# Designing a nanobody against Blumeria hordei thioredoxin

The surface this nanobody covers on Blumeria hordei thioredoxin is made largely of loops. It includes the tryptophan and first cysteine of the redox motif, a neighbouring stretch of exposed backbone and a short helix. All structures and binding outcomes here come from computation rather than measurement.

Target sequence: MVIHTITSLDGYRELVRNHERVVVQFTADWCGPCKTIAPKLQELSEEFKNIHFTSANVDHSLDLCAEFNIKSIPSFIAVKNGNKNGHIVGGSYSSLRQIIEDLARP

Starting nanobody: QVQLVESGGGLVRPGGSLRLSCAASGSIISNLIMGWYRQAPGKQRELVARIFVSGSTNYADSVKGRFTISRDNAKNAVYLQMNSLKPEDTAVYYCNAMDVGDVYYFYWGQGTQVTVSS

Here is the predicted structure of the unmutated complex.
């Protein structure tokens, strides 16, 4: 299992200080589309080992949602060297794969 | 776009009761996940109660047995009945709606203040 949980904005800031490439999924336990994409995110986390994959449950991370102006789930943020590198809304695997491939580039 | 207007907040003594109302427009609430969140000074906004499209409900542990969420589809409104109020319940209370589909979009009201004090 290579998807790590973030529960606060402080936790996020520590994470990006320590990891060059981070993906954050905004999700909830009761969200159907979020559950549908979850296996694909898991597969990507095993393929792209230079990326730190994380999950933020919106029921526990509203400060993080506010920081990134998250207005919907599922949503994904790509962060490189502490800076936003990509953002997608929805559970499109092709869109998710593209931002992850872009993030993985040297 | 969904618009949400809260009302019913105010000052109440410990042990008292209040009923919050949230009037929705721009969508029919029977198609939405509706909820109440609250934010106390210096704290993160937290879920209080949620009612799903099915009618099933979810409550924060701190309010179980004291608060009840309900909805009135004819009035397009959701309510939070708050009983046995404690000073710890002091917060701004926000109505929330989620428009379910391929993506769950969030909508927020402007909030209503609840103060529980002697």
């Amino acid at each position: 299992m290579v998807i790590h949980t973030i529960t606060s904005l402080d936790g996020y800031r520590e994470l990006v200080r320590n990891h060059e490439r981070v993906v954050v999924q905004f999700t909830a336990d009761w969200c159907g589309p979020c559950k549908t994409i979850a296996p694909k995110l898991q597969e990507l986390s095993e393929e792209f080992k230079n990326i730190h994959f994380t999950s933020a449950n919106v029921d526990h991370s509203l400060d993080l949602c506010a920081e990134f102006n998250i207005k919907s789930i599922p949503s994904f943020i790509a962060v490189k060297n502490g800076n936003k590198n990509g953002h997608i809304v929805g559970g499109s695997y092709s869109s998710l794969r593209q931002i992850i491939e872009d993030l993985a580039r040297p | 776009q969904v618009q949400l207007v809260e009302s019913g907040g105010g000052l109440v003594r410990p042990g008292g009761s209040l009923r919050l109302s949230c009037a929705a427009s721009g969508s029919i609430i029977s198609n939405l996940i509706m909820g109440w969140y609250r934010q106390a000074p210096g704290k993160q906004r937290e879920l209080v109660a949620r009612i799903f499209v099915s009618g099933s409900t979810n409550y924060a542990d701190s309010v179980k047995g004291r608060f009840t969420i309900s909805r009135d589809n004819a009035k397009n409104a959701v309510y939070l009945q708050m009983n046995s109020l404690k000073p710890e319940d002091t917060a701004v209370y926000y109505c929330n709606a989620m428009d379910v589909g391929d993506v769950y979009y969030f909508y927020w009201g402007q909030g209503t203040q609840v103060t529980v004090s002697s």

Numbering runs sequentially along each chain, without an antibody scheme. Every mutation is in the binder, and each trial is compared with the template, the best design so far.

Initially, the binder's three CDR loops converge on target Trp30, and CDR3 also runs alongside target Lys71 to Ile73. Framework residues Tyr37, Gln44 and Arg45 cover target Leu62 and Asp63.

## Trial 1

Problem: Thr57 in CDR2 makes no steady contact with the target. What does Thr57Leu do?

Solution: Predicted affinity is higher, and this design becomes the template. Leucine makes no steady contact either, so the contacts leave the gain unexplained.

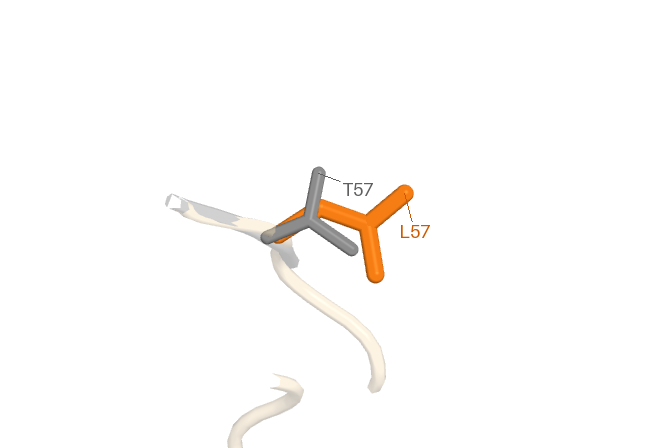
Thr57Leu, with the old side chain gray and the new one orange; target residues, blue in these close-ups, are too distant to appear. Only one of the repeated predictions is pictured each time, with dashes for its possible hydrogen bonds; the text goes by what most predictions agree on, which may be fewer bonds.

## Trial 2

Problem: Ile33 in CDR1 rests against target Trp30. Phe106 in CDR3 contacts target Val58, Lys71 and Ile73, and forms a backbone hydrogen bond with Lys71. How does Ile33Asp + Phe106Asp fare?

Solution: The pair is predicted to be severely damaging, and no reliable binding pose emerges. Burying charges against nonpolar surface is probably costly, though neither mutation can be blamed individually.

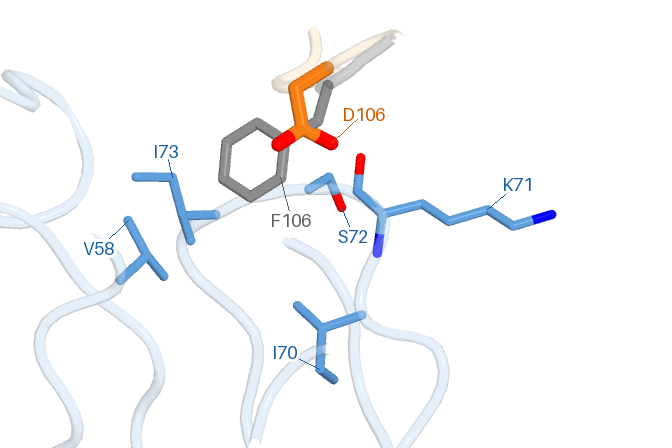
Phe106Asp, overlaid on the earlier design's pose, with target Val58 and Ile70 to Ile73.

## Trial 3

Problem: Phe106 sits against target Val58, Lys71 and Ile73. What follows from Phe106Gln alone?

Solution: Predicted binding is greatly reduced, and the nanobody cannot be placed with confidence. Even an uncharged polar side chain seems poorly suited to this hydrophobic patch.

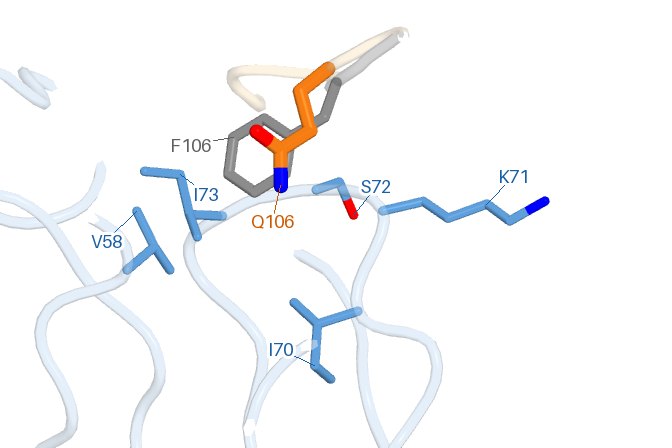
Phe106Gln beside target Val58 and Ile70 to Ile73.

## Trial 4

Problem: Ile33 touches target Trp30. What happens with its isomer, in Ile33Leu?

Solution: Predicted affinity is lower. Leucine still touches Trp30, so the difference may lie in shape: isoleucine branches nearer the backbone and may fit more snugly.

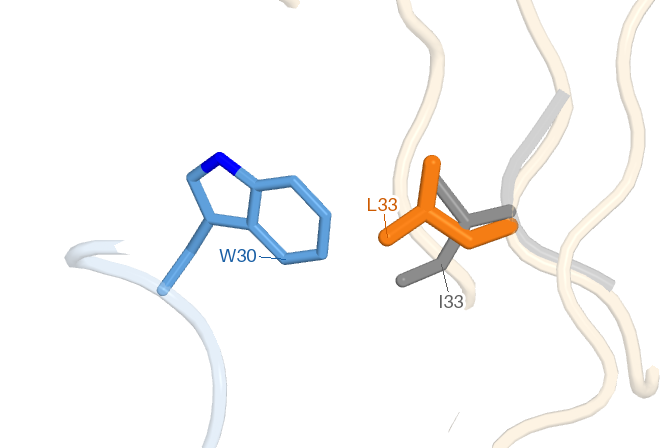
Ile33Leu next to target Trp30.

## Trial 5

Problem: Ser54 and Asn58 in CDR2 and Asp99 in CDR3 all lack steady target contacts. What is the effect of Ser54Asp + Asn58Asp + Asp99Glu?

Solution: The combination is predicted to be advantageous, and all three mutations enter the template. None gains a steady contact. The added negative charge might matter, but the cause and each mutation's share remain unknown.

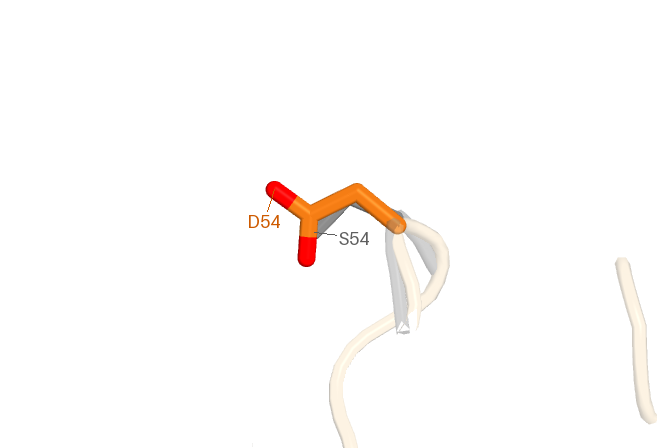
Ser54Asp, with no target residue near enough to draw.

## Trial 6

Problem: In CDR3, Tyr104 lies on target Trp30, Cys31 and Pro33 and pairs its backbone with that of Ile73, while Tyr105 touches target Ser72. How does Tyr104Met + Tyr105Gln perform?

Solution: The modelled interface deteriorates sharply. Met104 keeps the old contacts and adds packing on Ile73, Gln105 trades Ser72 for a hydrogen bond to the Lys71 backbone, and binder Val103 leaves target Val89. Flexible chains may replace rigid rings poorly, although the two effects cannot be separated.

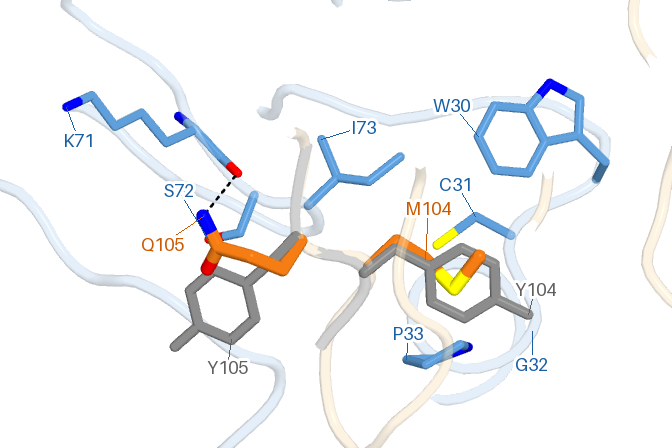
Tyr104Met + Tyr105Gln with target Trp30 to Pro33 and Lys71 to Ile73.

## Trial 7

Problem: The ring of Phe106 meets target Val58, Lys71 and Ile73. What comes of adding a hydroxyl through Phe106Tyr?

Solution: Predicted affinity is much lower. Tyrosine holds on to Lys71, backbone bond included, but loses Val58 and Ile73. Binder Gln44 also loses its hydrogen bond to the target Asp63 backbone. The site probably accommodates a polar tip badly.

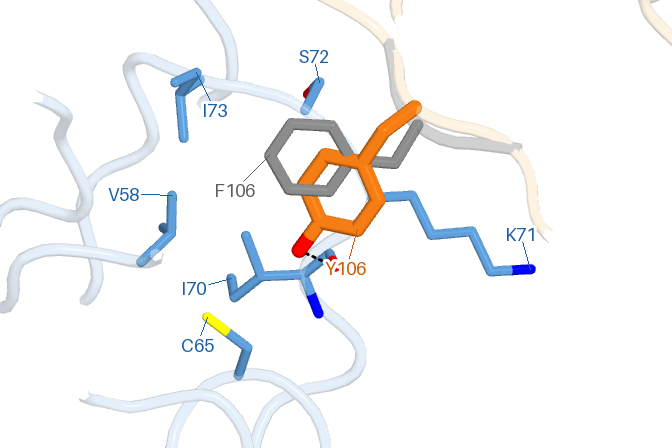
Phe106Tyr among target Val58, Cys65 and Ile70 to Ile73.

## Trial 8

Problem: Asp102 in CDR3 only grazes target Pro33 and Pro74. What does Asp102Ser do?

Solution: Predicted binding is essentially unchanged, and the template keeps aspartate. Serine grazes the same prolines, suggesting a peripheral position. Binder Val103 loses target Val89 at no evident cost.

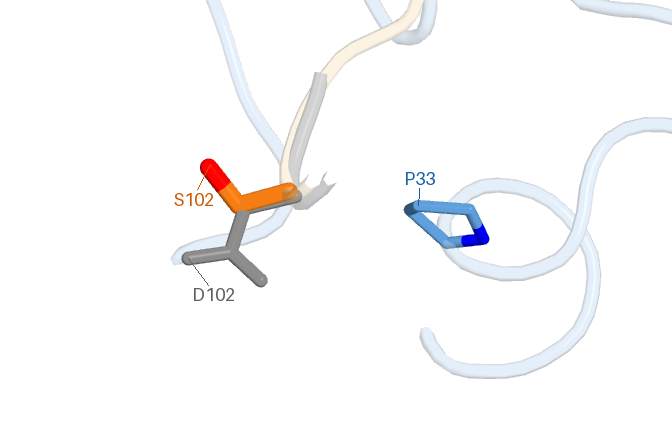
Asp102Ser near target Pro33.

## Trial 9

Problem: In CDR2, Arg50 and Phe52 flank target Trp30, and Arg50 forms a salt bridge with target Asp59. Phe106 contacts target Val58, Lys71 and Ile73. What results from Arg50Leu + Phe52Lys + Phe106Leu?

Solution: Predicted binding is drastically reduced, with no dependable pose. Removing the salt bridge and two aromatic rings together is a plausible cause, but the trial cannot show whether Leu106 alone would be tolerated.

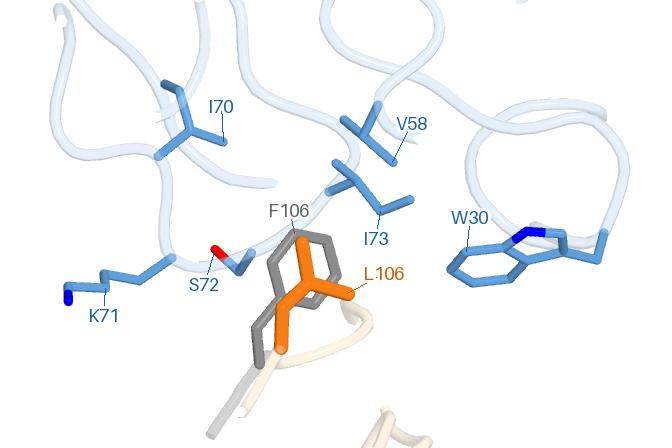
Phe106Leu with target Trp30, Val58 and Ile70 to Ile73.

## Trial 10

Problem: Phe52 presses against target Trp30. How does Phe52Val compare?

Solution: This mutation is predicted to be highly damaging. Valine makes no steady target contact, probably because it is too short to reach the tryptophan. Elsewhere, binder Tyr37 gains a hydrogen bond to target Asp59, and binder Gln44 loses its bond to target Asp63.

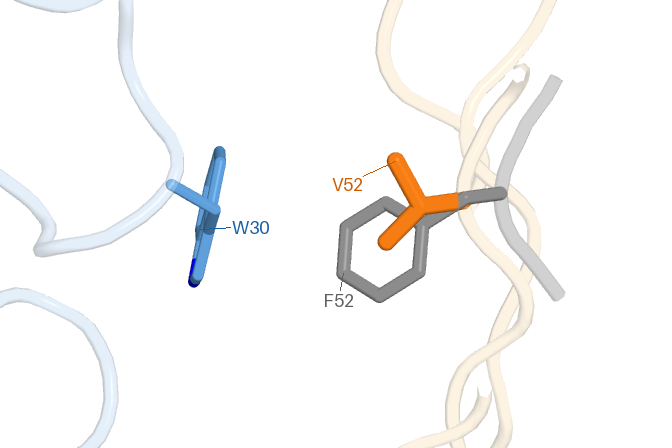
Phe52Val and target Trp30.

## Trial 11

Problem: Phe106 covers target Val58, Lys71 and Ile73. What is the outcome of Phe106Ile?

Solution: The change is predicted to be tolerated, with no clear gain, so phenylalanine stays. Isoleucine keeps the backbone bond and touches Lys71 and Ser72, giving up Val58 and Ile73. Binder Tyr104 picks up Ile73, while Tyr37 and Gln44 change as in trial 10. Since Tyr106 loses the same packing partners and fares far worse, nonpolar character may matter more than a ring or any single contact.

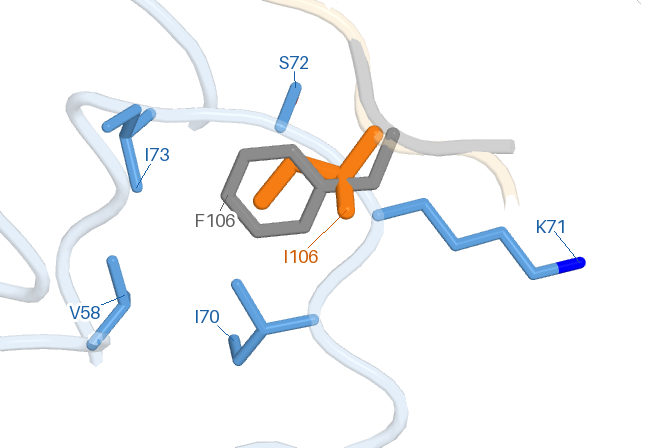
Phe106Ile alongside target Val58 and Ile70 to Ile73.

## Trial 12

Problem: Arg50 lies against target Trp30 and pairs with target Asp59. What does Arg50Phe do?

Solution: Predicted affinity is far lower, and no trustworthy pose is found. Arginine can both stack on an aromatic ring and balance a carboxylate. Phenylalanine cannot do the latter, which likely explains the loss.

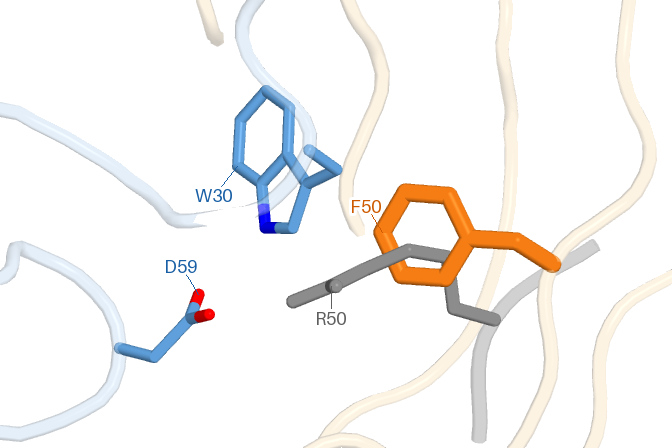
Arg50Phe with target Trp30 and Asp59.

## Trial 13

Problem: Ile33 and Phe52 touch target Trp30, and Tyr105 touches target Ser72. How does Ile33Leu + Phe52Tyr + Tyr105Phe fare?

Solution: The modelled interface deteriorates markedly. All three positions keep their partners, although binder Gln44 loses its bond to target Asp63 and binder Val103 leaves target Val89. Ile33Leu is unfavorable alone, and the added or removed hydroxyl may compound that, but the contacts do not account for so large a drop.

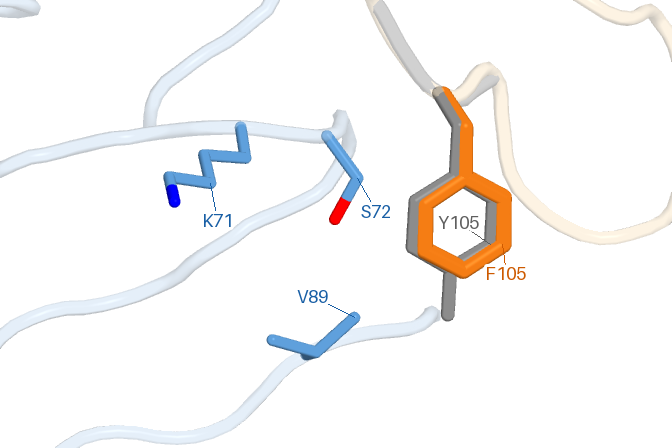
Tyr105Phe near target Lys71, Ser72 and Val89.

## Trial 14

Problem: Tyr104 spans target Trp30, Cys31 and Pro33 and bonds to the Ile73 backbone. What follows from Tyr104Ile?

Solution: Predicted binding is reduced. Isoleucine retains Trp30, Cys31 and the backbone bond and packs against Ile73, but misses Pro33. Binder Val103 again loses target Val89. A broad ring probably covers the redox motif better than an aliphatic chain does.

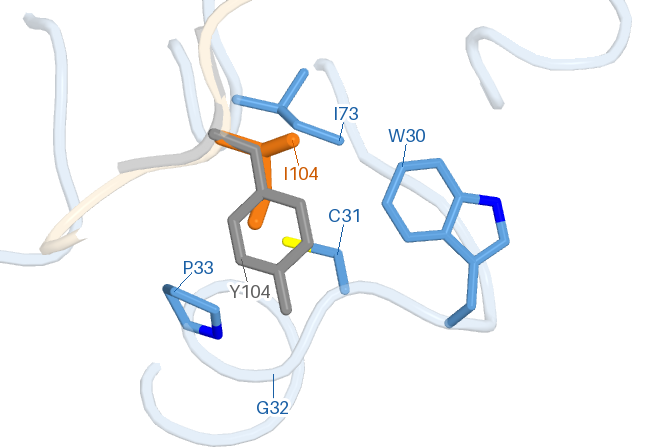
Tyr104Ile against target Trp30 to Pro33 and Ile73.

## Trial 15

Problem: Val53 in CDR2 has no steady target contact, and Met98 in CDR3 touches target Trp30. What is the effect of Val53Ile + Met98Val?

Solution: The modelled interface improves, and both mutations join the template. Ile53 has no steady contact, while Val98 keeps Trp30. Binder Phe106 now reaches Trp30 too, and binder Tyr104 hydrogen bonds to the target Gly32 backbone, though the Gln44 bond to Asp63 and the Val103 contact with Val89 disappear. The compact valine may let CDR3 settle closer, but neither mutation is tested alone.

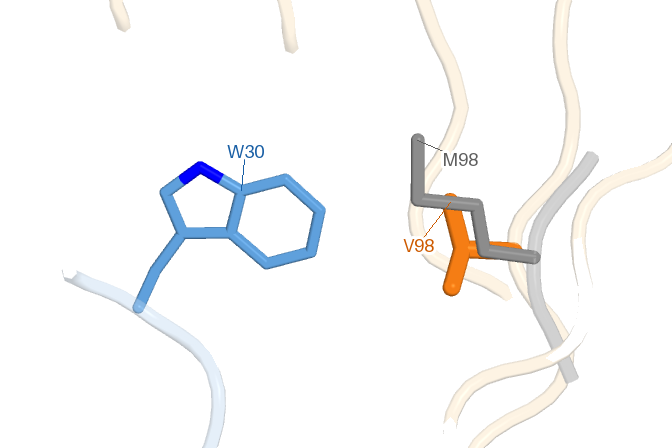
Met98Val beside target Trp30.

## Trial 16

Problem: Phe106 now contacts target Trp30 as well as Val58, Lys71 and Ile73. What does Phe106Gln do in this template?

Solution: Predicted affinity is much lower here too. Glutamine preserves the backbone bond to Lys71 but none of the packing, and binder Tyr37 gains a hydrogen bond to target Asp59. Backbone pairing apparently cannot make up for a missing hydrophobic side chain.

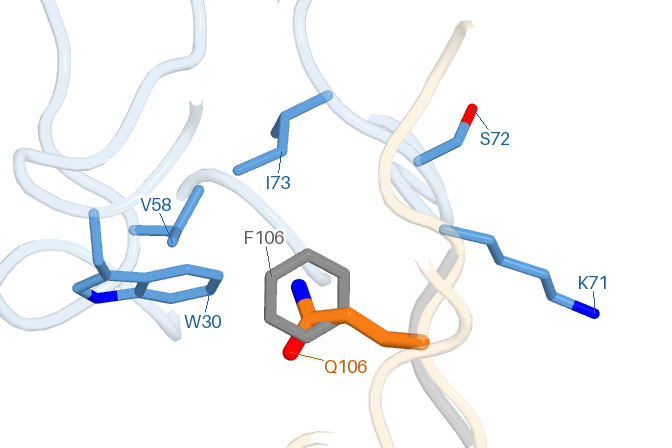
Phe106Gln with target Trp30, Val58 and Lys71 to Ile73.

## Trial 17

Problem: Ile33 and Arg50 touch target Trp30, Arg50 pairs with target Asp59, and Val103 in CDR3 now rests on target Ser72. What results from Ile33Leu + Arg50Gly + Val103Ser?

Solution: The set is predicted to be very damaging, leaving the pose uncertain. Losing arginine is the likeliest cause, given trial 12, but Ile33Leu carries its own penalty and the role of Val103Ser is unresolved.

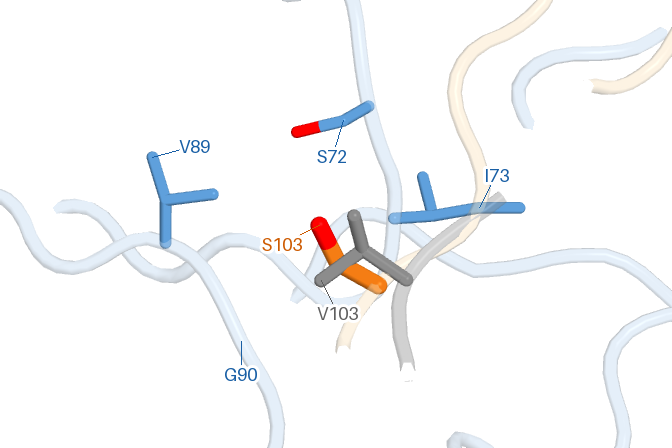
Val103Ser near target Ser72, Ile73, Val89 and Gly90.

## What this target wants

The best design comes from trial 15 and carries Val53Ile + Ser54Asp + Thr57Leu + Asn58Asp + Met98Val + Asp99Glu. Its interface is confidently modelled, and its predicted binding is greatly improved over the start.

Final nanobody: QVQLVESGGGLVRPGGSLRLSCAASGSIISNLIMGWYRQAPGKQRELVARIFIDGSLDYADSVKGRFTISRDNAKNAVYLQMNSLKPEDTAVYYCNAVEVGDVYYFYWGQGTQVTVSS

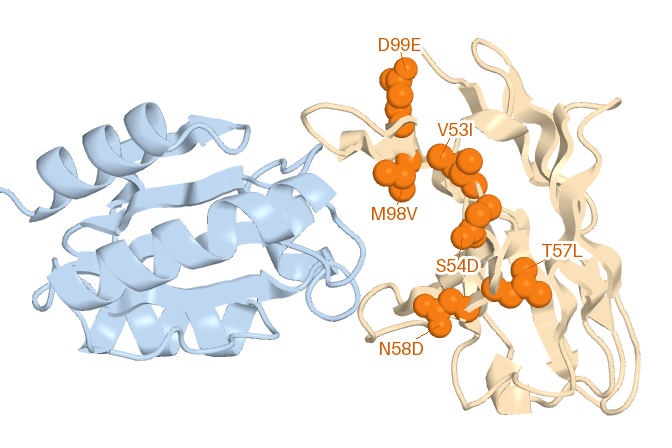
The final complex, with the target pale blue, the binder pale orange and side chains that differ from the start as orange spheres.

The predictions favor surrounding target Trp30 with isoleucine at binder position 33, phenylalanine at 52, a hydrophobic residue such as valine at 98, and arginine at 50, which also pairs with target Asp59. In CDR3, they favor tyrosine at 104 over the redox motif and a nonpolar side chain, phenylalanine or isoleucine, at 106. These two positions also bond to the backbone of target Ile73 and Lys71, respectively. Tyr105 and the framework contacts around target Leu62 remain in the final interface, but are never tested alone.

The gains come from designs that preserve this core and mostly alter residues without steady target contacts. The predictions argue against polar or charged groups at 106, replacing Arg50, shrinking Phe52, leucine at 33 and exchanging the ring at 104 for an aliphatic chain.